Q: What is the target, and what is the site like? These are the sequences.

Target: MTANTPSPNDTTSHKAQLLAHLMTGARITPLEALQRFNCLSCSQRLGDLRRDNSIPIQSRFITTPTGKKVKEYWLEPSYIQSHKGTV

Starting minibinder: NDEDIPGETAAQAERRLGSATMRRYVRDLSIQLEHLAKKDPALAMRTLINLKRNFPLTLRVLYEIALRDAPGDPAARTLYEMAKRVLAMQ

Backbone model:
Amino acid sequence: MTANTPSPNDTTSHKAQLLAHLMTGARITPLEALQRFNCLSCSQRLGDLRRDNSIPIQSRFITTPTGKKVKEYWLEPSYIQSHKGTV
Amino acid sequence: NDEDIPGETAAQAERRLGSATMRRYVRDLSIQLEHLAKKDPALAMRTLINLKRNFPLTLRVLYEIALRDAPGDPAARTLYEMAKRVLAMQ
Repeated sequence: MTANTPSPNDTTSHKAQLLAHLMTGARITPLEALQRFNCLSCSQRLGDLRRDNSIPIQSRFITTPTGKKVKEYWLEPSYIQSHKGTV
Repeated sequence: NDEDIPGETAAQAERRLGSATMRRYVRDLSIQLEHLAKKDPALAMRTLINLKRNFPLTLRVLYEIALRDAPGDPAARTLYEMAKRVLAMQ
């Protein structure tokens, strides 16, 4: 229920939105989290998912042409397949 | 609001997240917005307007970072000018 209940700026709501997004196989960056979900601190919310729910969210730095770095997050297809619609 | 805890102000969220963590996150966001401003300035402006409405302290920090970086970095200068315009809006 909480994942679908409107609750703007709720930490639980952002965690649920981010998890649902990653479970589709899509990746996410801080800008995308802001644009899609108004979630400013997506790294903190994804960290909460790792620690509190043991969800194996992966991350890497994407290097821009000028050497600047941005984080990108995803779930492995094997994890998604194992947890998609079964339980 | 930029809070993930109900009722939390932006200042309270910044204190909870720690100053270094907040600055690192905003710097990452700034980098992406510099590129977006070049590729799709209208979307970059809409994003900055959303920041003003929902996360005004974050917009201030982003503006300060872009201002500091603007000398010698045309992408940062573009973002600075956009953020300045958004901060001046009603």

A: The target is a winged helix-turn-helix domain-containing protein from Pseudomonadota, or possibly one domain of it. Its site combines nonpolar P30, L31, L34, L40 and V70 with polar T29, Q35, N38 and Q44 and positively charged R45 and K68. The 90-residue binder meets it mainly through helices 2 and 3. Every structure and outcome here is a model's prediction, with no binding measured.

Q: What does the first step, A13->L in the binder's helix 1, do?

A: It leaves the design about as likely to bind, by the model. Neither alanine nor leucine keeps up a contact with the target here, which probably explains why the extra bulk matters so little. The starting design remains the parent, the one on which the next mutation is made.

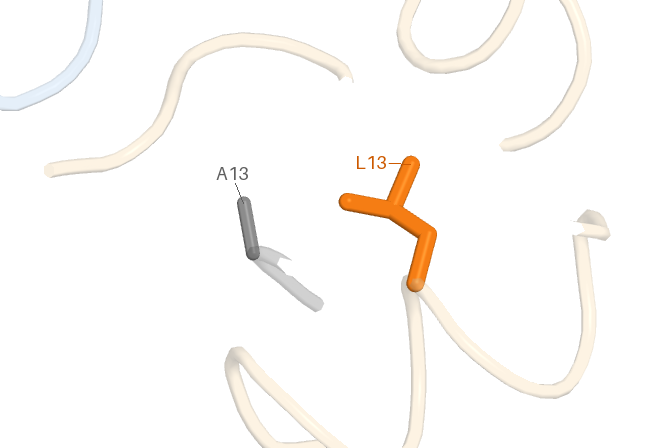
A13->L, with the old binder overlaid on the new pose, the old side chain gray and the new one orange; target residues, blue in close-ups, are too distant to appear. In every panel, a dashed line is a polar contact in that particular model; the description keeps to bonds found in a majority of the models.

Q: What about F55->Y, in the loop after helix 3?

A: The model rates this design less likely to bind. Phenylalanine rests against the target's L34, N38 and L40, while tyrosine, in a shifted pose, keeps only N38. Losing the nonpolar contact with the leucines may be the cost, and the mutation is dropped.

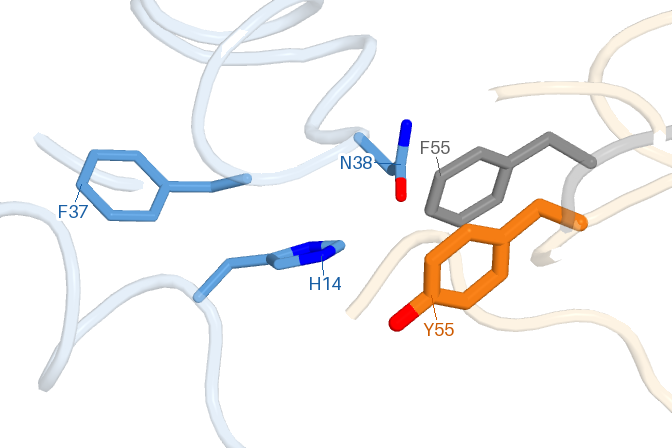
F55->Y, with the old binder overlaid on the new pose, near target H14, F37 and N38.

Q: And Q32->E, in helix 2?

A: The design is predicted to be far more likely to bind, and it becomes the parent. Like glutamine, glutamate hydrogen-bonds to target T29 and the backbone of L31, and lies against L31 and V70. The pose shifts, bringing binder D28 against target P30 and binder E34 against target T66, among other changes. Since position 32 keeps its partners, the reason is an inference: a charged carboxylate may accept stronger hydrogen bonds than an amide, especially at the start of a target helix, where backbone NH groups are exposed.

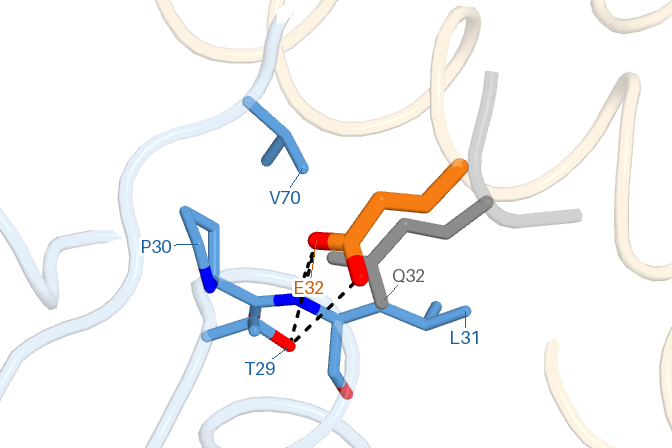
Q32->E among target T29, P30, L31 and V70.

Q: How does E32->F fare on that parent?

A: It is far less likely to bind, by the model. No reliable pose emerges, so there are no new contacts to read. Phenylalanine's side chain cannot make glutamate's hydrogen bonds, which is a plausible cause.

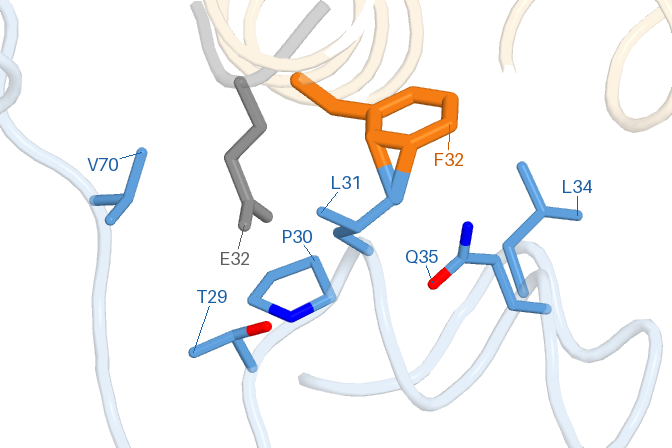
E32->F with target T29, P30, L31, L34, Q35 and V70.

Q: What happens with E32->Y?

A: The predicted chance of binding falls sharply. In a shifted pose, tyrosine covers target T29, P30, L31 and V70 and hydrogen-bonds to the backbone of K71. That apparently does not make up for the lost bonds to T29 and the L31 backbone.

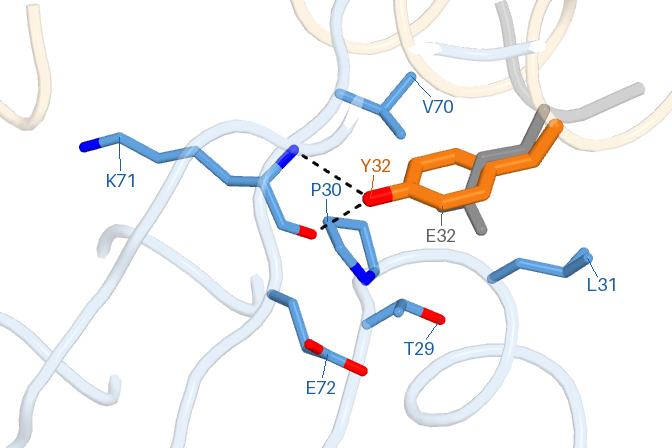
E32->Y with target T29, P30, L31, V70 and K71.

Q: And E32->I?

A: The model makes this one much less likely to bind too, and cannot place the binder with confidence. Isoleucine might seem to suit the target's L31 and V70, but it offers no hydrogen-bond acceptor, which probably matters more.

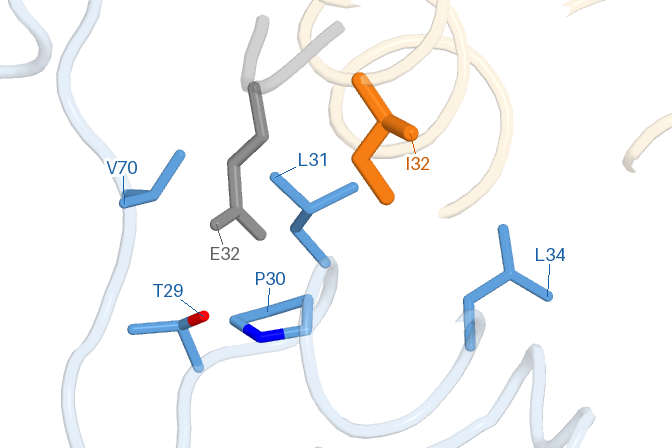
E32->I with target T29, P30, L31, L34 and V70.

Q: What does I31->D do, next door in the binder's helix 2?

A: Binding becomes far less likely in the prediction. Aspartate lies against target K68 as isoleucine does, but forms no salt bridge despite the opposite charge. Elsewhere, binder L36 loses target L31 and binder L51 loses target L40. Aspartate is a poor helix former and may unsettle this part of the binder.

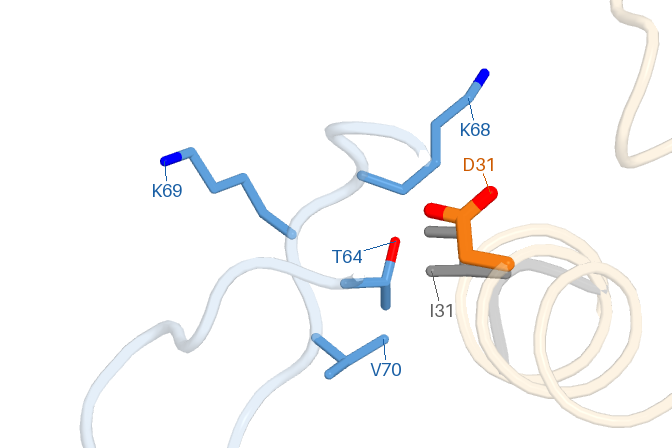
I31->D beside target T64, K68, K69 and V70.

Q: And I31->L at the same position?

A: Conservative as it is, this mutation leaves the design far less likely to bind, by the model. Leucine still touches target K68 and nothing changes elsewhere, so the contacts do not explain the result. Taken with aspartate, it suggests that isoleucine's particular shape matters.

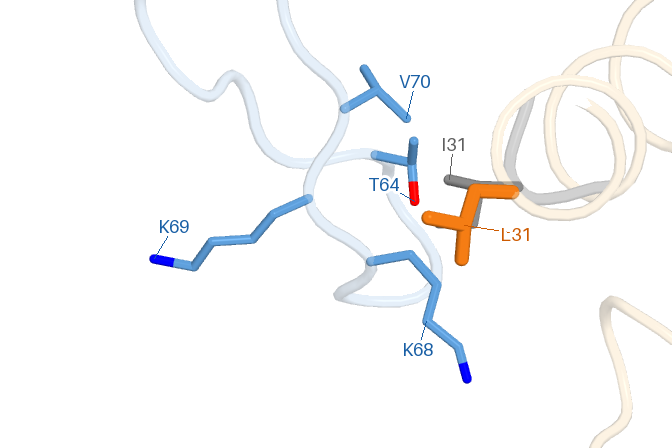
I31->L beside target T64, K68, K69 and V70.

Q: What comes of E32->M?

A: A design that is computed to be much less likely to bind. Flexible methionine keeps the contact with target L31 and V70, but the hydrogen bonds to T29 and the L31 backbone are gone. Filling the space does not seem to be enough.

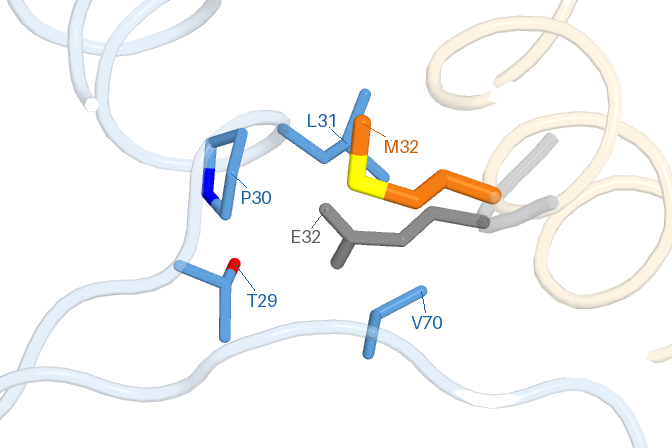
E32->M among target T29, P30, L31 and V70.

Q: How about Y25->A, earlier in helix 2?

A: The model finds it less likely to bind. In the parent, tyrosine lies against target L40 and S41 and hydrogen-bonds to Q44, whereas alanine reaches only L40. Binder T21 and M22 pick up contacts on that patch, apparently without replacing what the long, polar-tipped ring provides.

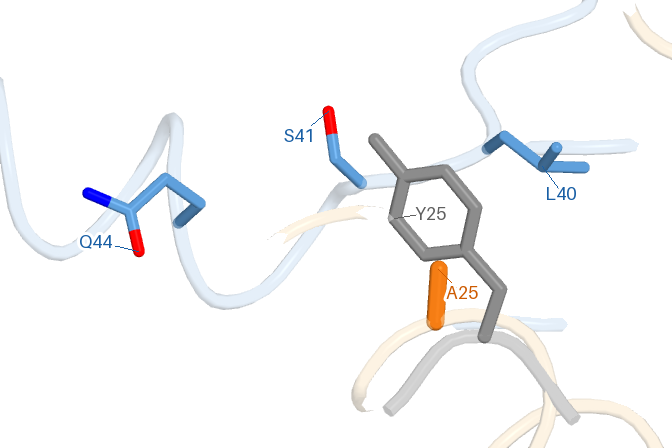
Y25->A facing target L40, S41 and Q44.

Q: What does L51->R do in helix 3?

A: It makes predicted binding far less likely. Leucine sits against the target's L34 and L40, and with arginine the model settles on no dependable pose. A likely reason is the cost of burying a long, charged side chain among nonpolar ones.

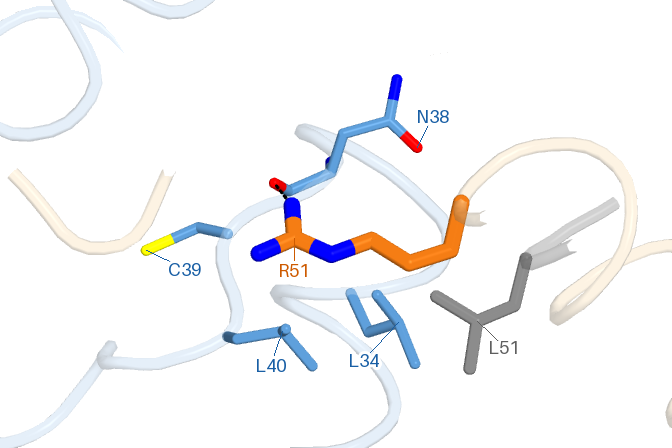
L51->R near target L34, N38, C39 and L40.

Q: And E32->L?

A: This step also leaves the design far less likely to bind, by the model. The pose shifts and leucine nestles against target P30, L31 and V70, without glutamate's hydrogen bonds. The parent still carries only Q32->E.

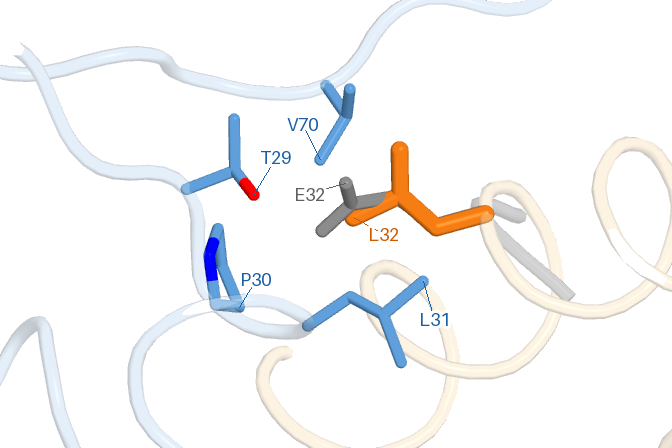
E32->L among target T29, P30, L31 and V70.

Q: What does F55->Y do on this parent?

A: Here the design is more likely to bind, by the model, and Q32->E + F55->Y becomes the parent. Phenylalanine in this background touches only target N38. Tyrosine, with a shift in pose, reaches L34, N38 and L40 and hydrogen-bonds to the N38 backbone. Binder D2 also gains a salt bridge to target R45, though some contacts go, including that of binder L51 with target L40. The same mutation is unfavorable in the starting design, so the pose that comes with E32 may be what lets tyrosine fit.

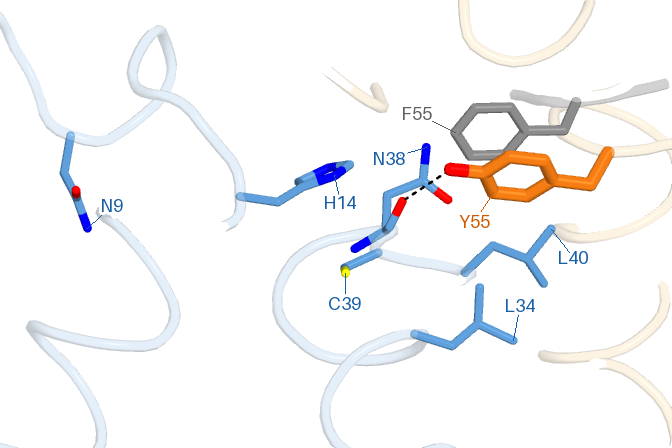
F55->Y with target H14, L34, N38, C39 and L40.

Q: How does Y25->V compare with the new parent?

A: It comes out less likely to bind in the prediction. Valine touches target L40 but gives up tyrosine's contacts with S41 and Q44, including the Q44 hydrogen bond. The pose moves and binder D2 loses target R45. Like alanine, valine seems too short, and it has no polar tip.

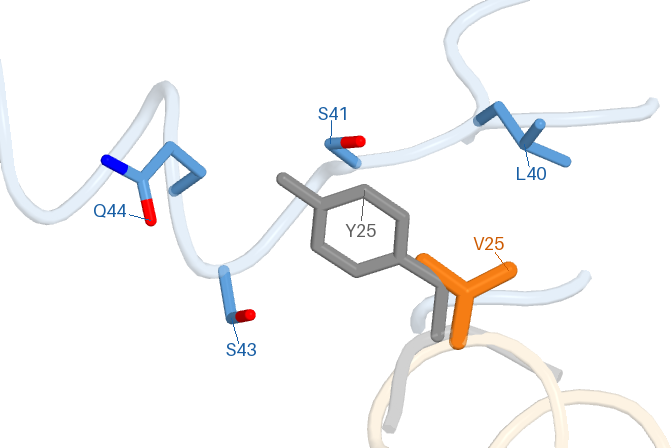
Y25->V facing target L40, S41, S43 and Q44.

Q: And E32->L, now with Y55 in the binder?

A: The modelled likelihood of binding again drops steeply. Leucine meets target P30, L31 and V70 in a shifted pose, and the hydrogen bonds are lost as before. The preference for glutamate holds with either residue at position 55.

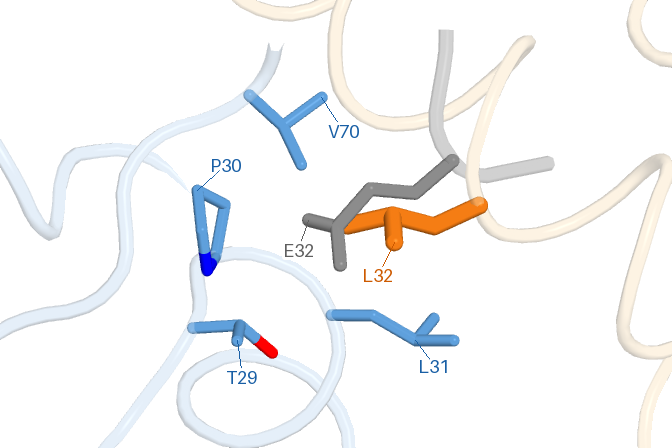
E32->L with target T29, P30, L31 and V70 around it.

Q: What about D73->L, in a binder loop?

A: By the model, the design is much less likely to bind. Aspartate forms a salt bridge with target K68, while leucine finds no lasting partner on the target. Binder Y55 also loses target L34 and L40, so the charge pair may help hold the wider interface in place.

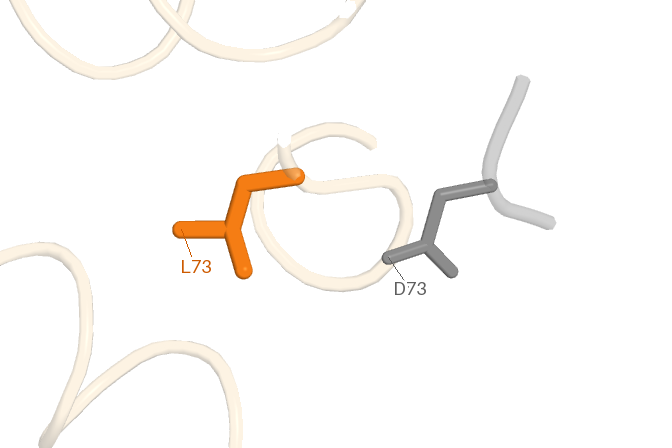
D73->L, with the old binder overlaid on the new pose and no target residue near enough to show.

Q: What is the effect of T47->H, in helix 3?

A: Binding is predicted to be far less likely. Threonine hydrogen-bonds to target Q35, and with histidine the binder's placement becomes uncertain. Histidine can form hydrogen bonds too, so its larger size or different geometry may be the trouble.

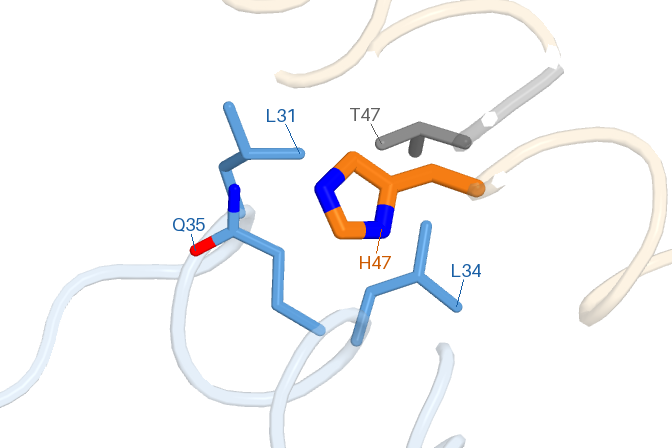
T47->H near target L31, L34 and Q35.

Q: And E34->K, in helix 2?

A: The charge reversal makes the design far less likely to bind, by the model. Glutamate lies against target K68 and forms a salt bridge with it, while lysine holds no stable contact. The pose shifts, and the salt bridges from binder D73 to target K68 and from binder D2 to target R45 disappear too. Repulsion between the lysines is a reasonable explanation.

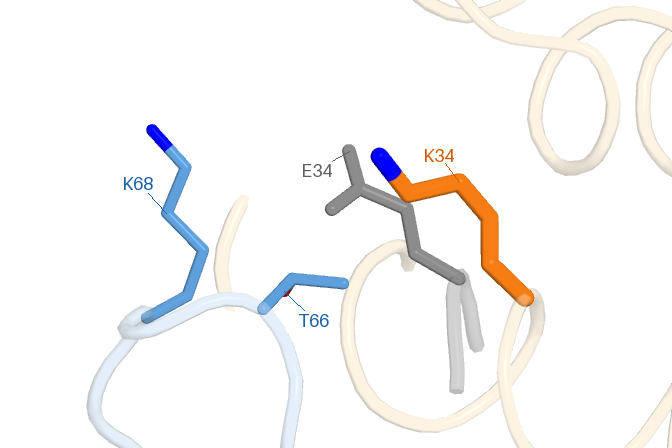
E34->K near target T66 and K68.

Q: What does N54->H do, in helix 3?

A: The model judges it less likely to bind. Asparagine touches target N38 and hydrogen-bonds to it, whereas histidine keeps the contact without the bond. Binder N50 gains a bond to N38 instead, but binder Y55 loses target L34 and binder D2 loses target R45. The smaller amide appears to fit better.

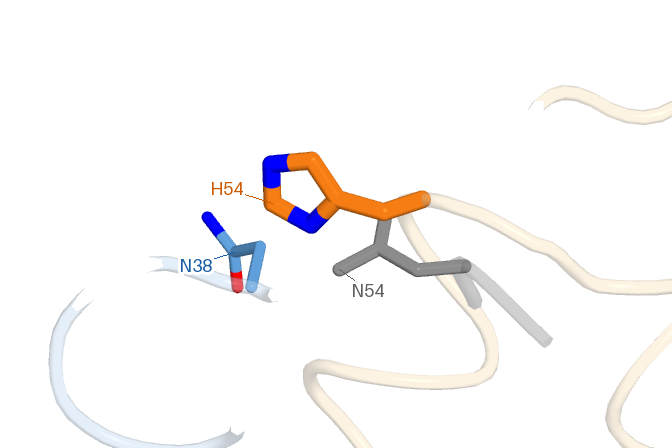
N54->H beside target N38.

Q: Which design is best overall?

A: The one carrying Q32->E + F55->Y. By the model it is far more likely to bind than the starting design, and its interface is predicted with confidence.

Final sequence: NDEDIPGETAAQAERRLGSATMRRYVRDLSIELEHLAKKDPALAMRTLINLKRNYPLTLRVLYEIALRDAPGDPAARTLYEMAKRVLAMQ

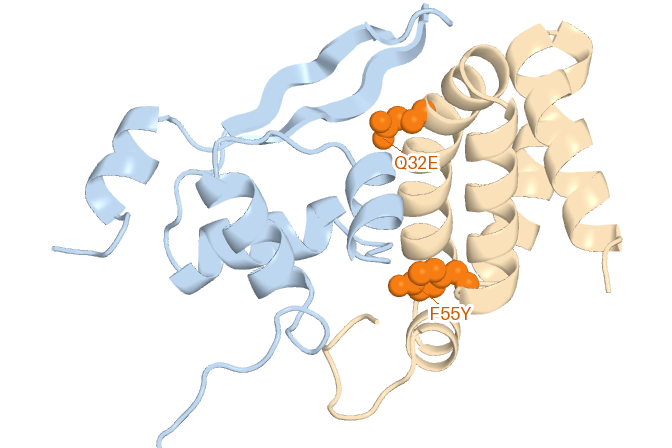
The whole final complex, with the target pale blue, the binder pale orange and the side chains from Q32->E + F55->Y as orange spheres.

Q: So what does this target want from a binder?

A: Above all, the predictions favor glutamate at binder position 32, hydrogen-bonded to target T29 and the L31 backbone. Glutamine makes the same contacts yet fares far worse, as does every aromatic or nonpolar replacement tried. With that glutamate present, they favor tyrosine at 55, lying across target L34 and L40 and bonding to the N38 backbone.

They also favor acidic side chains at binder positions 34 and 73 around target K68, with isoleucine at 31 beside them, and leucine at 51 against target L34. Binder Y25, T47 and N54 supply hydrogen bonds to target Q44, Q35 and N38, respectively.

On the binder, the predictions argue against lysine at 34, leucine at 73, arginine at 51, small nonpolar residues at 25, histidine at 47 or 54, and aspartate or even leucine at 31.